User: My target is a DUF4375 domain-containing protein from Planococcus, possibly just one domain of it, and I have a 63-residue minibinder design.

Target: MTADDIWNAMVDLISGMDYPTGDAVKDEAFLLFQFHSAMEGGGHESFLNLFEEDIEKVGPSTFFHGLIQSLIRIGGAAYAEIEKKYGLPLWQGYKALEEGGLEEEAFYVLIEKADKKYTALDPQMDRLLKTYFEELYGKRGSS

Starting binder: SLLKRFIRKIILLLQHYIAVIRFFYKFGNPEKIKEVIEIAIENFKKESEKFKKKYEEKKKKAQ

Modelled complex:
Amino acid sequence: MTADDIWNAMVDLISGMDYPTGDAVKDEAFLLFQFHSAMEGGGHESFLNLFEEDIEKVGPSTFFHGLIQSLIRIGGAAYAEIEKKYGLPLWQGYKALEEGGLEEEAFYVLIEKADKKYTALDPQMDRLLKTYFEELYGKRGSS
Amino acid sequence: SLLKRFIRKIILLLQHYIAVIRFFYKFGNPEKIKEVIEIAIENFKKESEKFKKKYEEKKKKAQ
Repeated sequence: MTADDIWNAMVDLISGMDYPTGDAVKDEAFLLFQFHSAMEGGGHESFLNLFEEDIEKVGPSTFFHGLIQSLIRIGGAAYAEIEKKYGLPLWQGYKALEEGGLEEEAFYVLIEKADKKYTALDPQMDRLLKTYFEELYGKRGSS
Repeated sequence: SLLKRFIRKIILLLQHYIAVIRFFYKFGNPEKIKEVIEIAIENFKKESEKFKKKYEEKKKKAQ
């Protein structure tokens, strides 16, 4: 259970792409890792794009509730408030854009607003996730 | 349009995997980056196949 164990677990998670797996621990780790990476990349649109099929499968309300609870569990209440306010409206705008291309300007205004609130909390997510993965995969029988 | 959305989705996937690679590099495990790149390539191919199917379906309906 070394730093390499963390990285091996993370590679295994992203290579699997079988989300949700039904294992609550694996599903939370996968979701949080991919959420953070997507937000660091293309922001909320990147996250919606990455999880589009999963959101459709489980339902948007159920999906965002799960994300919000996971963020709260790792100490990210401020991030959870962003997703509580913006998650479903952003999903609705994303799907409307995909289906007809209408409201593109309004969608990107909302995306930019949500992304700005997220980045204003930097670098808290980096610290939260580092701690989370160290606790989950890097912890040894010490302490 | 269908093509415009496809290009956007590819750009978003690229941004995502660049962030994943940066994360692996930042935390000191650069040897795993090759595996991340291989996974990214698979996901780009998967997205391209979805686009090809949608494009062919739209083309057939227009004929």

Where does the binder sit?

Expert: On a helical surface that includes the target's Trp7, Val11, Phe33 and Gly41, and an acidic stretch around Glu45, Glu52 and Glu98. The binder has two helices, and the first makes most of the contacts. Every structure and binding outcome here is computed from a model, not measured.

User: How does K60R affect the thermodynamic favourability of binding?

Expert: It is predicted to go up. Position 60, near the end of helix 2, has no lasting target contact as lysine or arginine, and the binder's Phe27 loses its packing against the target's Trp7. The contacts don't explain the gain. K60R joins the parent sequence, the best design so far, on which each new candidate is built.

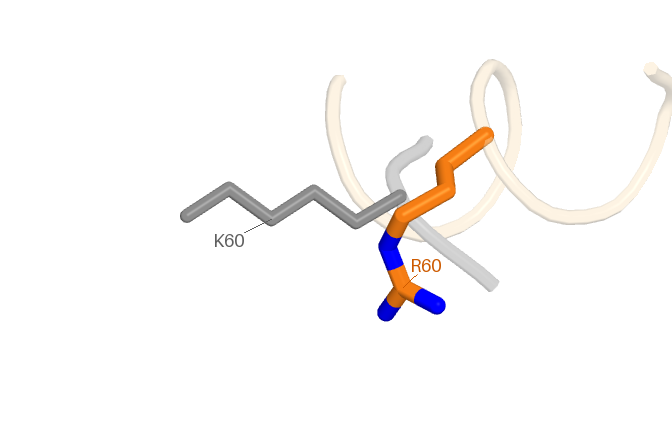
K60R, with no target residue near enough to draw; close-ups show old side chains in gray, new ones in orange and target residues in blue. The close-ups each come from a single predicted structure, whose polar contacts are dashed; only those that persist from model to model count as bonds in the text.

User: What's the effect of F27N+E47Q?

Expert: Neutral, by prediction. At the end of helix 1, Phe27 rests against the target's Lys130, whereas Asn27 lies against Trp7. Gln47 in helix 2 only grazes the target's Asn49. The binder's Lys9, Leu12 and His16 pick up contacts, but neither edit is kept.

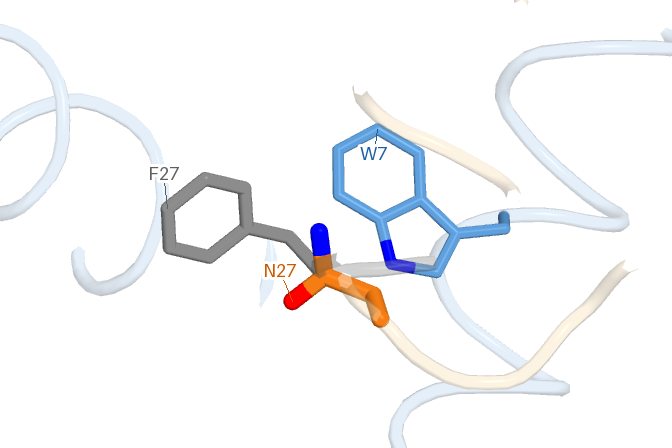
F27N beside the target's Trp7, with the old binder laid onto the new pose.

User: Would F24D+N43F be expected to raise or lower binding relative to the parent sequence?

Expert: Lower it, most likely. Phe24 in helix 1 covers the target's Trp7, Val11 and Phe33, while Asp24 reaches only Trp7. Phe43 in helix 2 gains packing on the target's Leu50. Putting a small, charged group on a hydrophobic patch is the likelier culprit, though the edits come together.

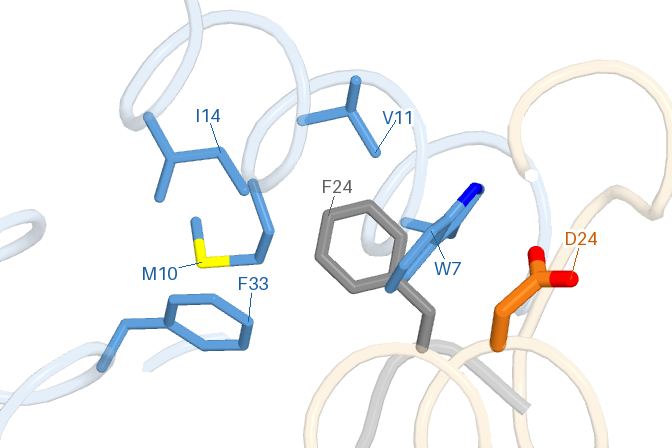
F24D with the target's Trp7, Met10, Val11, Ile14 and Phe33.

User: Is A19L+N29H worth synthesizing for tighter predicted binding?

Expert: No, it is predicted to bind worse. Leu19 in helix 1 meets the same target residues as alanine, Ser37 and Glu40, so its bulk finds no new partner. His29 in the loop gains a hydrogen bond to the target's Trp7, but the binder's Lys4 and Arg5 lose salt bridges to Glu104 and Glu45. A larger residue 19 may nudge the helix out of place.

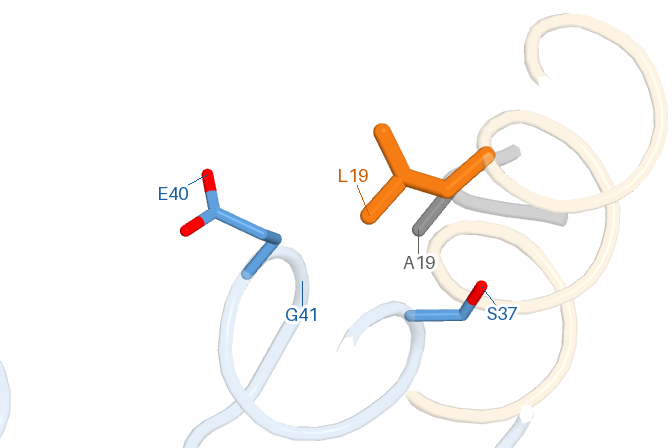
A19L with the target's Ser37, Glu40 and Gly41.

User: What does I39L+K54H do to the favourability of binding?

Expert: It goes down in the model. Both edits are in helix 2. Ile39 touches the target's Ile14 and Ser15, but leucine keeps only Ser15, suggesting that the branching pattern matters. His54 also gives up lysine's faint contact with the target's Glu98, and the binder's Arg5 loses a hydrogen bond to Tyr108.

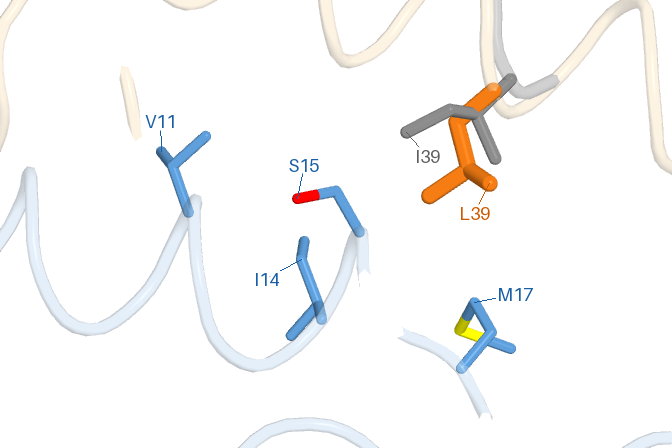
I39L with the target's Val11, Ile14, Ser15 and Met17.

User: And Q15L+F27N?

Expert: Positive, the model predicts. Gln15 in helix 1 touches the target's Gly41, and leucine extends over Gly42 too. Glycines leave a shallow surface that a nonpolar side chain can cover. Asn27 lies against the target's Trp7 and hydrogen-bonds to it and to Lys130. The earlier neutral candidate with F27N hints that Leu15 matters, but it is not isolated. Both edits enter the parent sequence.

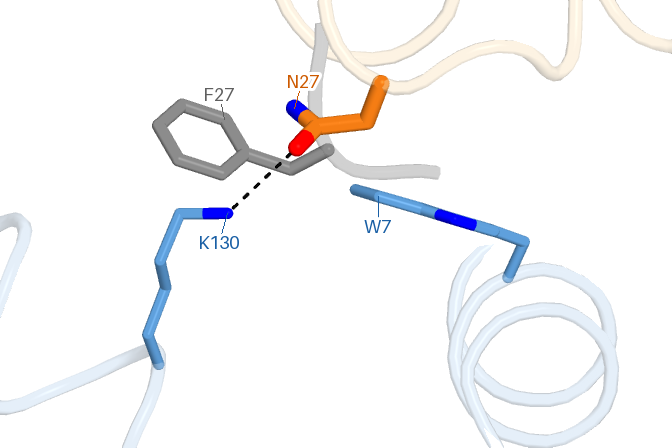
F27N with the target's Trp7 and Lys130, the old binder laid onto the new pose.

User: Is K9D+L12Q predicted to raise or lower binding?

Expert: Lower it sharply, most likely, and the model no longer places the binder reliably. In the parent's helix 1, Lys9 forms salt bridges with the target's Glu52 and Glu98, while Leu12 sits against Glu45, Ser46 and Asn49. Aspartate would face like charges and glutamine would make a packing position polar. Either could contribute.

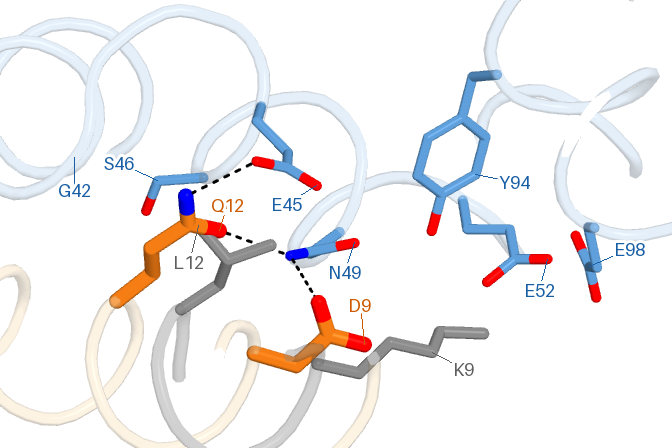
K9D+L12Q with target residues including Glu45, Ser46, Asn49, Glu52 and Glu98.

User: Would F24I+N29E be worth making?

Expert: No, its predicted binding is weaker. Phe24 now spans the target's Trp7, Met10, Val11 and Ile14, and isoleucine retains only Trp7, as aspartate did. Being hydrophobic may not be enough without the ring's reach. Glu29 also trades packing on Trp7 for a like charge near the target's Asp4, so the blame may be shared.

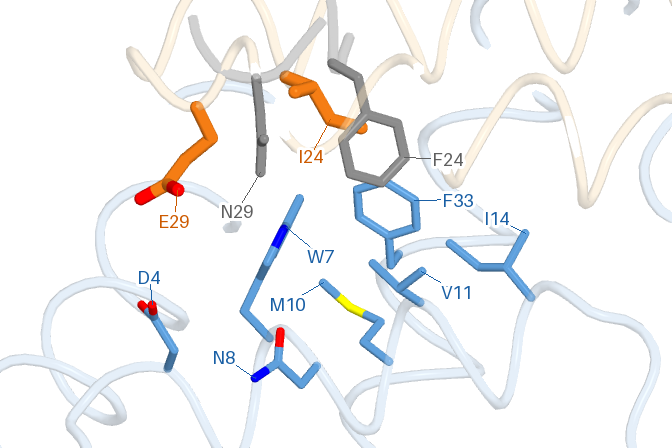
F24I+N29E with target residues including Asp4, Trp7, Met10, Val11 and Ile14.

User: How does E47Q alone affect favourability?

Expert: It is essentially unaffected in the prediction. Glu47 has no stable target contact, and glutamine just brushes the target's Asn49. The binder's Lys9 gains a hydrogen bond to Asn49, but the parent sequence stays unchanged.

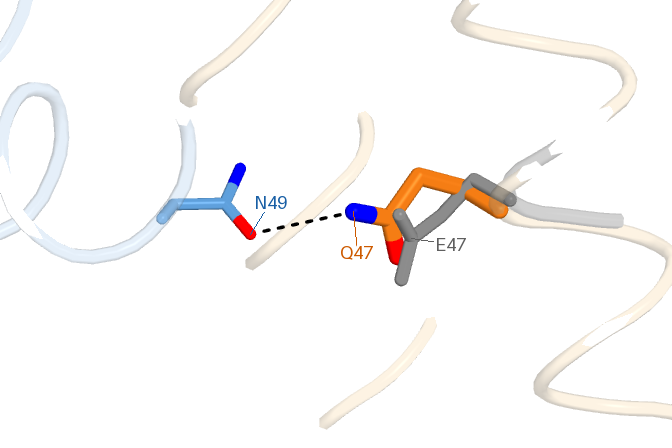
E47Q beside the target's Asn49.

User: What does K32Q do?

Expert: Neutral is the prediction. Lys32 in the loop leans on the target's Val11, and glutamine touches both Val11 and Trp7. This position seems not to need its charge. The edit is not kept.

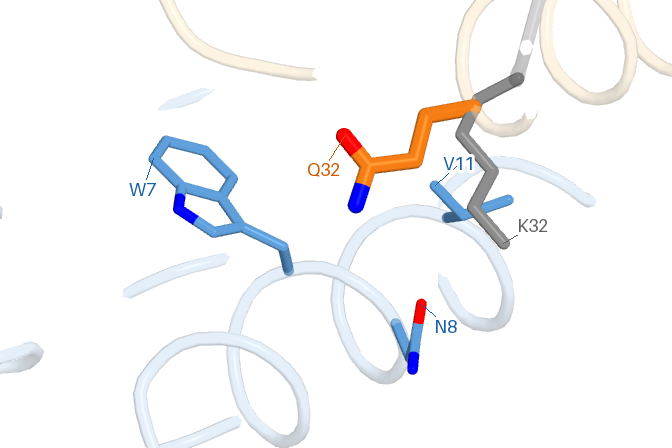
K32Q with the target's Trp7, Asn8 and Val11.

User: Would I10V+E47Q be expected to raise or lower binding?

Expert: Raise it, most likely. Neither position holds a target contact before or after. Elsewhere, the binder's Lys9 and Phe51 gain contacts with the target's Asn49, and Lys58 hydrogen-bonds to the backbone of Glu98, while a few contacts disappear, including Leu15's with Gly42. Since E47Q alone looks neutral, Val10 in helix 1 probably contributes, alone or with Gln47, perhaps by changing how the helices settle. Both are carried forward.

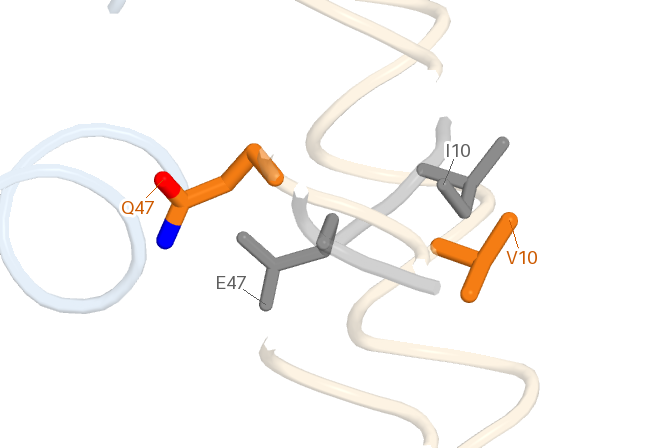
I10V+E47Q, with the old binder laid onto the new pose and no target residue near enough to draw.

User: Is L15M+R22L worth synthesizing?

Expert: Probably not; predicted binding looks unchanged. Methionine covers the target's Gly41 as leucine does, so either nonpolar side chain seems to suit position 15. Further along helix 1, Leu22 gives up only arginine's marginal contact with the target's Glu40.

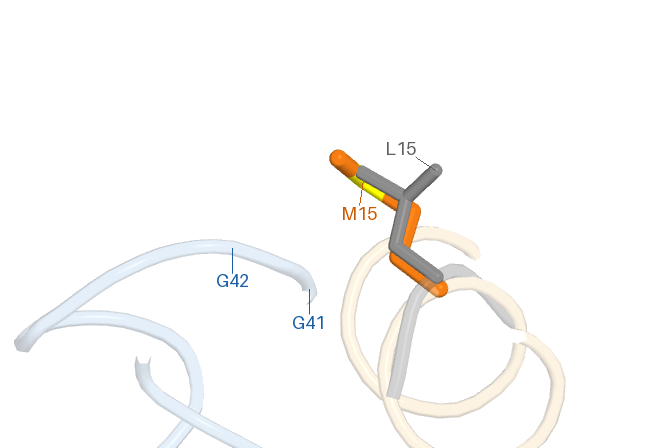
L15M with the target's Gly41 and Gly42.

User: What happens to favourability with L12I+F23Y?

Expert: It is predicted to fall steeply. Ile12 keeps leucine's contacts with the target's Glu45 and Ser46 and adds Asn49. Tyr23 in helix 1 keeps Phe33 and His36 and adds Trp7. However, the binder's Lys9 loses hydrogen bonds to Asn49 and Tyr94, and Phe24 leaves Phe33. A beta-branched side chain or a buried hydroxyl might disturb the fit, but the contacts don't settle which.

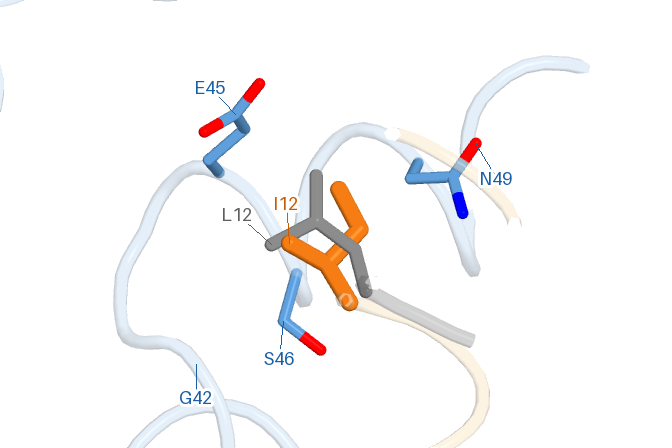
L12I with the target's Gly42, Glu45, Ser46 and Asn49.

User: H16F+Q47E?

Expert: Negative, and strongly so in the model. His16, in the middle of helix 1, hydrogen-bonds to the target's Gln34 and the backbone of Ala38. Phenylalanine fills the same spot, against Gln34, Ser37, Ala38 and Leu50, but can make neither bond. That probably explains much of the drop, although restoring Glu47, which hardly reaches the target's Asn49, may add to it.

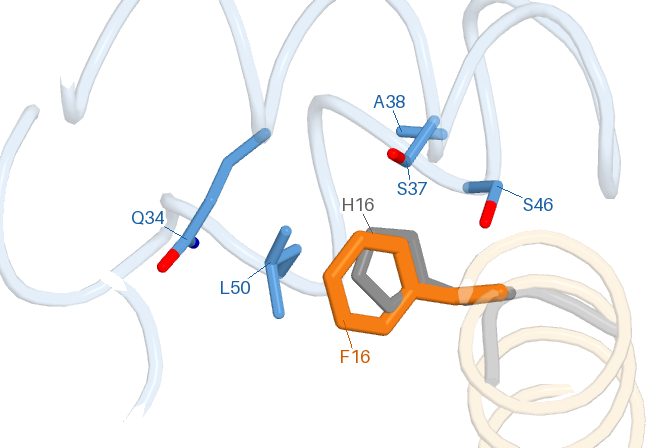
H16F with the target's Gln34, Ser37, Ala38, Ser46 and Leu50.

User: Is R5L+H16N expected to raise or lower binding?

Expert: Lower it, most likely. Asn16 keeps the bond to the target's Ala38 backbone but loses Gln34 and most of the packing. Near the start of helix 1, Leu5 still touches the target's Leu97 but forfeits arginine's salt bridges to Glu45 and Glu98 and its hydrogen bond to Tyr108. Both losses plausibly count.

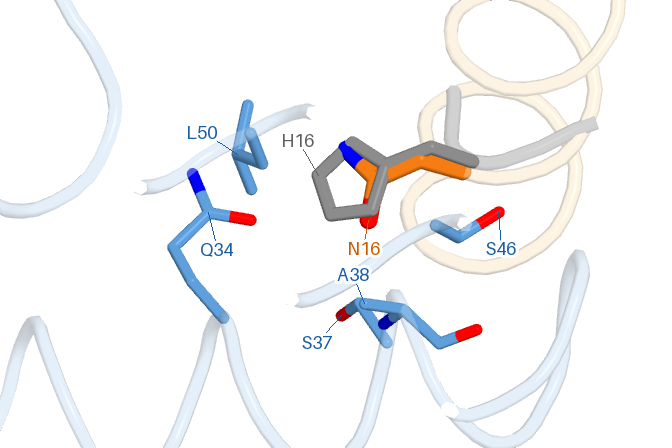
H16N with the target's Gln34, Ser37, Ala38, Ser46 and Leu50.

User: Is L12F+K50A worth making?

Expert: Probably not; the model shows about the same binding. Phe12 packs against the target's Glu45 and Ser46 and adds Gly42, but lacks leucine's backbone hydrogen bond to Ser46. Ala50 in helix 2 drops a salt bridge to the target's Glu53. Both edits may be tolerated, or their effects may cancel. Neither is kept.

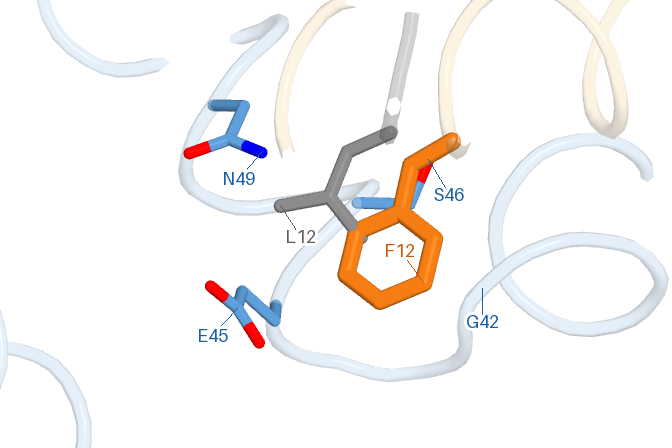
L12F with the target's Gly42, Glu45, Ser46 and Asn49.

User: Which design is best overall?

Expert: The one carrying I10V+Q15L+F27N+E47Q+K60R. It is predicted to bind far better than the start, with a confidently modelled interface.

Final binder: SLLKRFIRKVILLLLHYIAVIRFFYKNGNPEKIKEVIEIAIENFKKQSEKFKKKYEEKKRKAQ

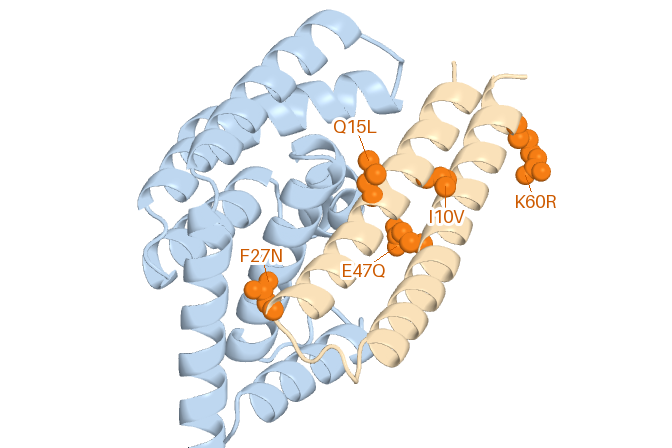
The final complex, with the target pale blue, the binder pale orange and side chains that differ from the start as orange spheres.

User: What does this target want from a binder?

Expert: The predictions favor an interface carried by helix 1, though paired edits make most single-position lessons inferences. At one end, the binder's Arg5, Arg8 and Lys9 offer positive charge to the target's Glu45, Glu52 and Glu98. In the middle, the predictions favor leucine or perhaps phenylalanine at 12, leucine or methionine at 15 over the target's Gly41, a small Ala19, and His16, which both packs and hydrogen-bonds. At the other end, Phe23 and Phe24 cover the hydrophobic patch around the target's Phe33, with Ile39 from helix 2 against Ile14. Val10, Gln47 and Arg60 belong to the favored design without contacting the target.

The predictions argue against removing or reversing the positive charges at 5 and 9, replacing His16, shrinking Phe24, enlarging Ala19 or placing an acid near the target's Asp4. Even conservative swaps, such as L12I+F23Y, call for caution.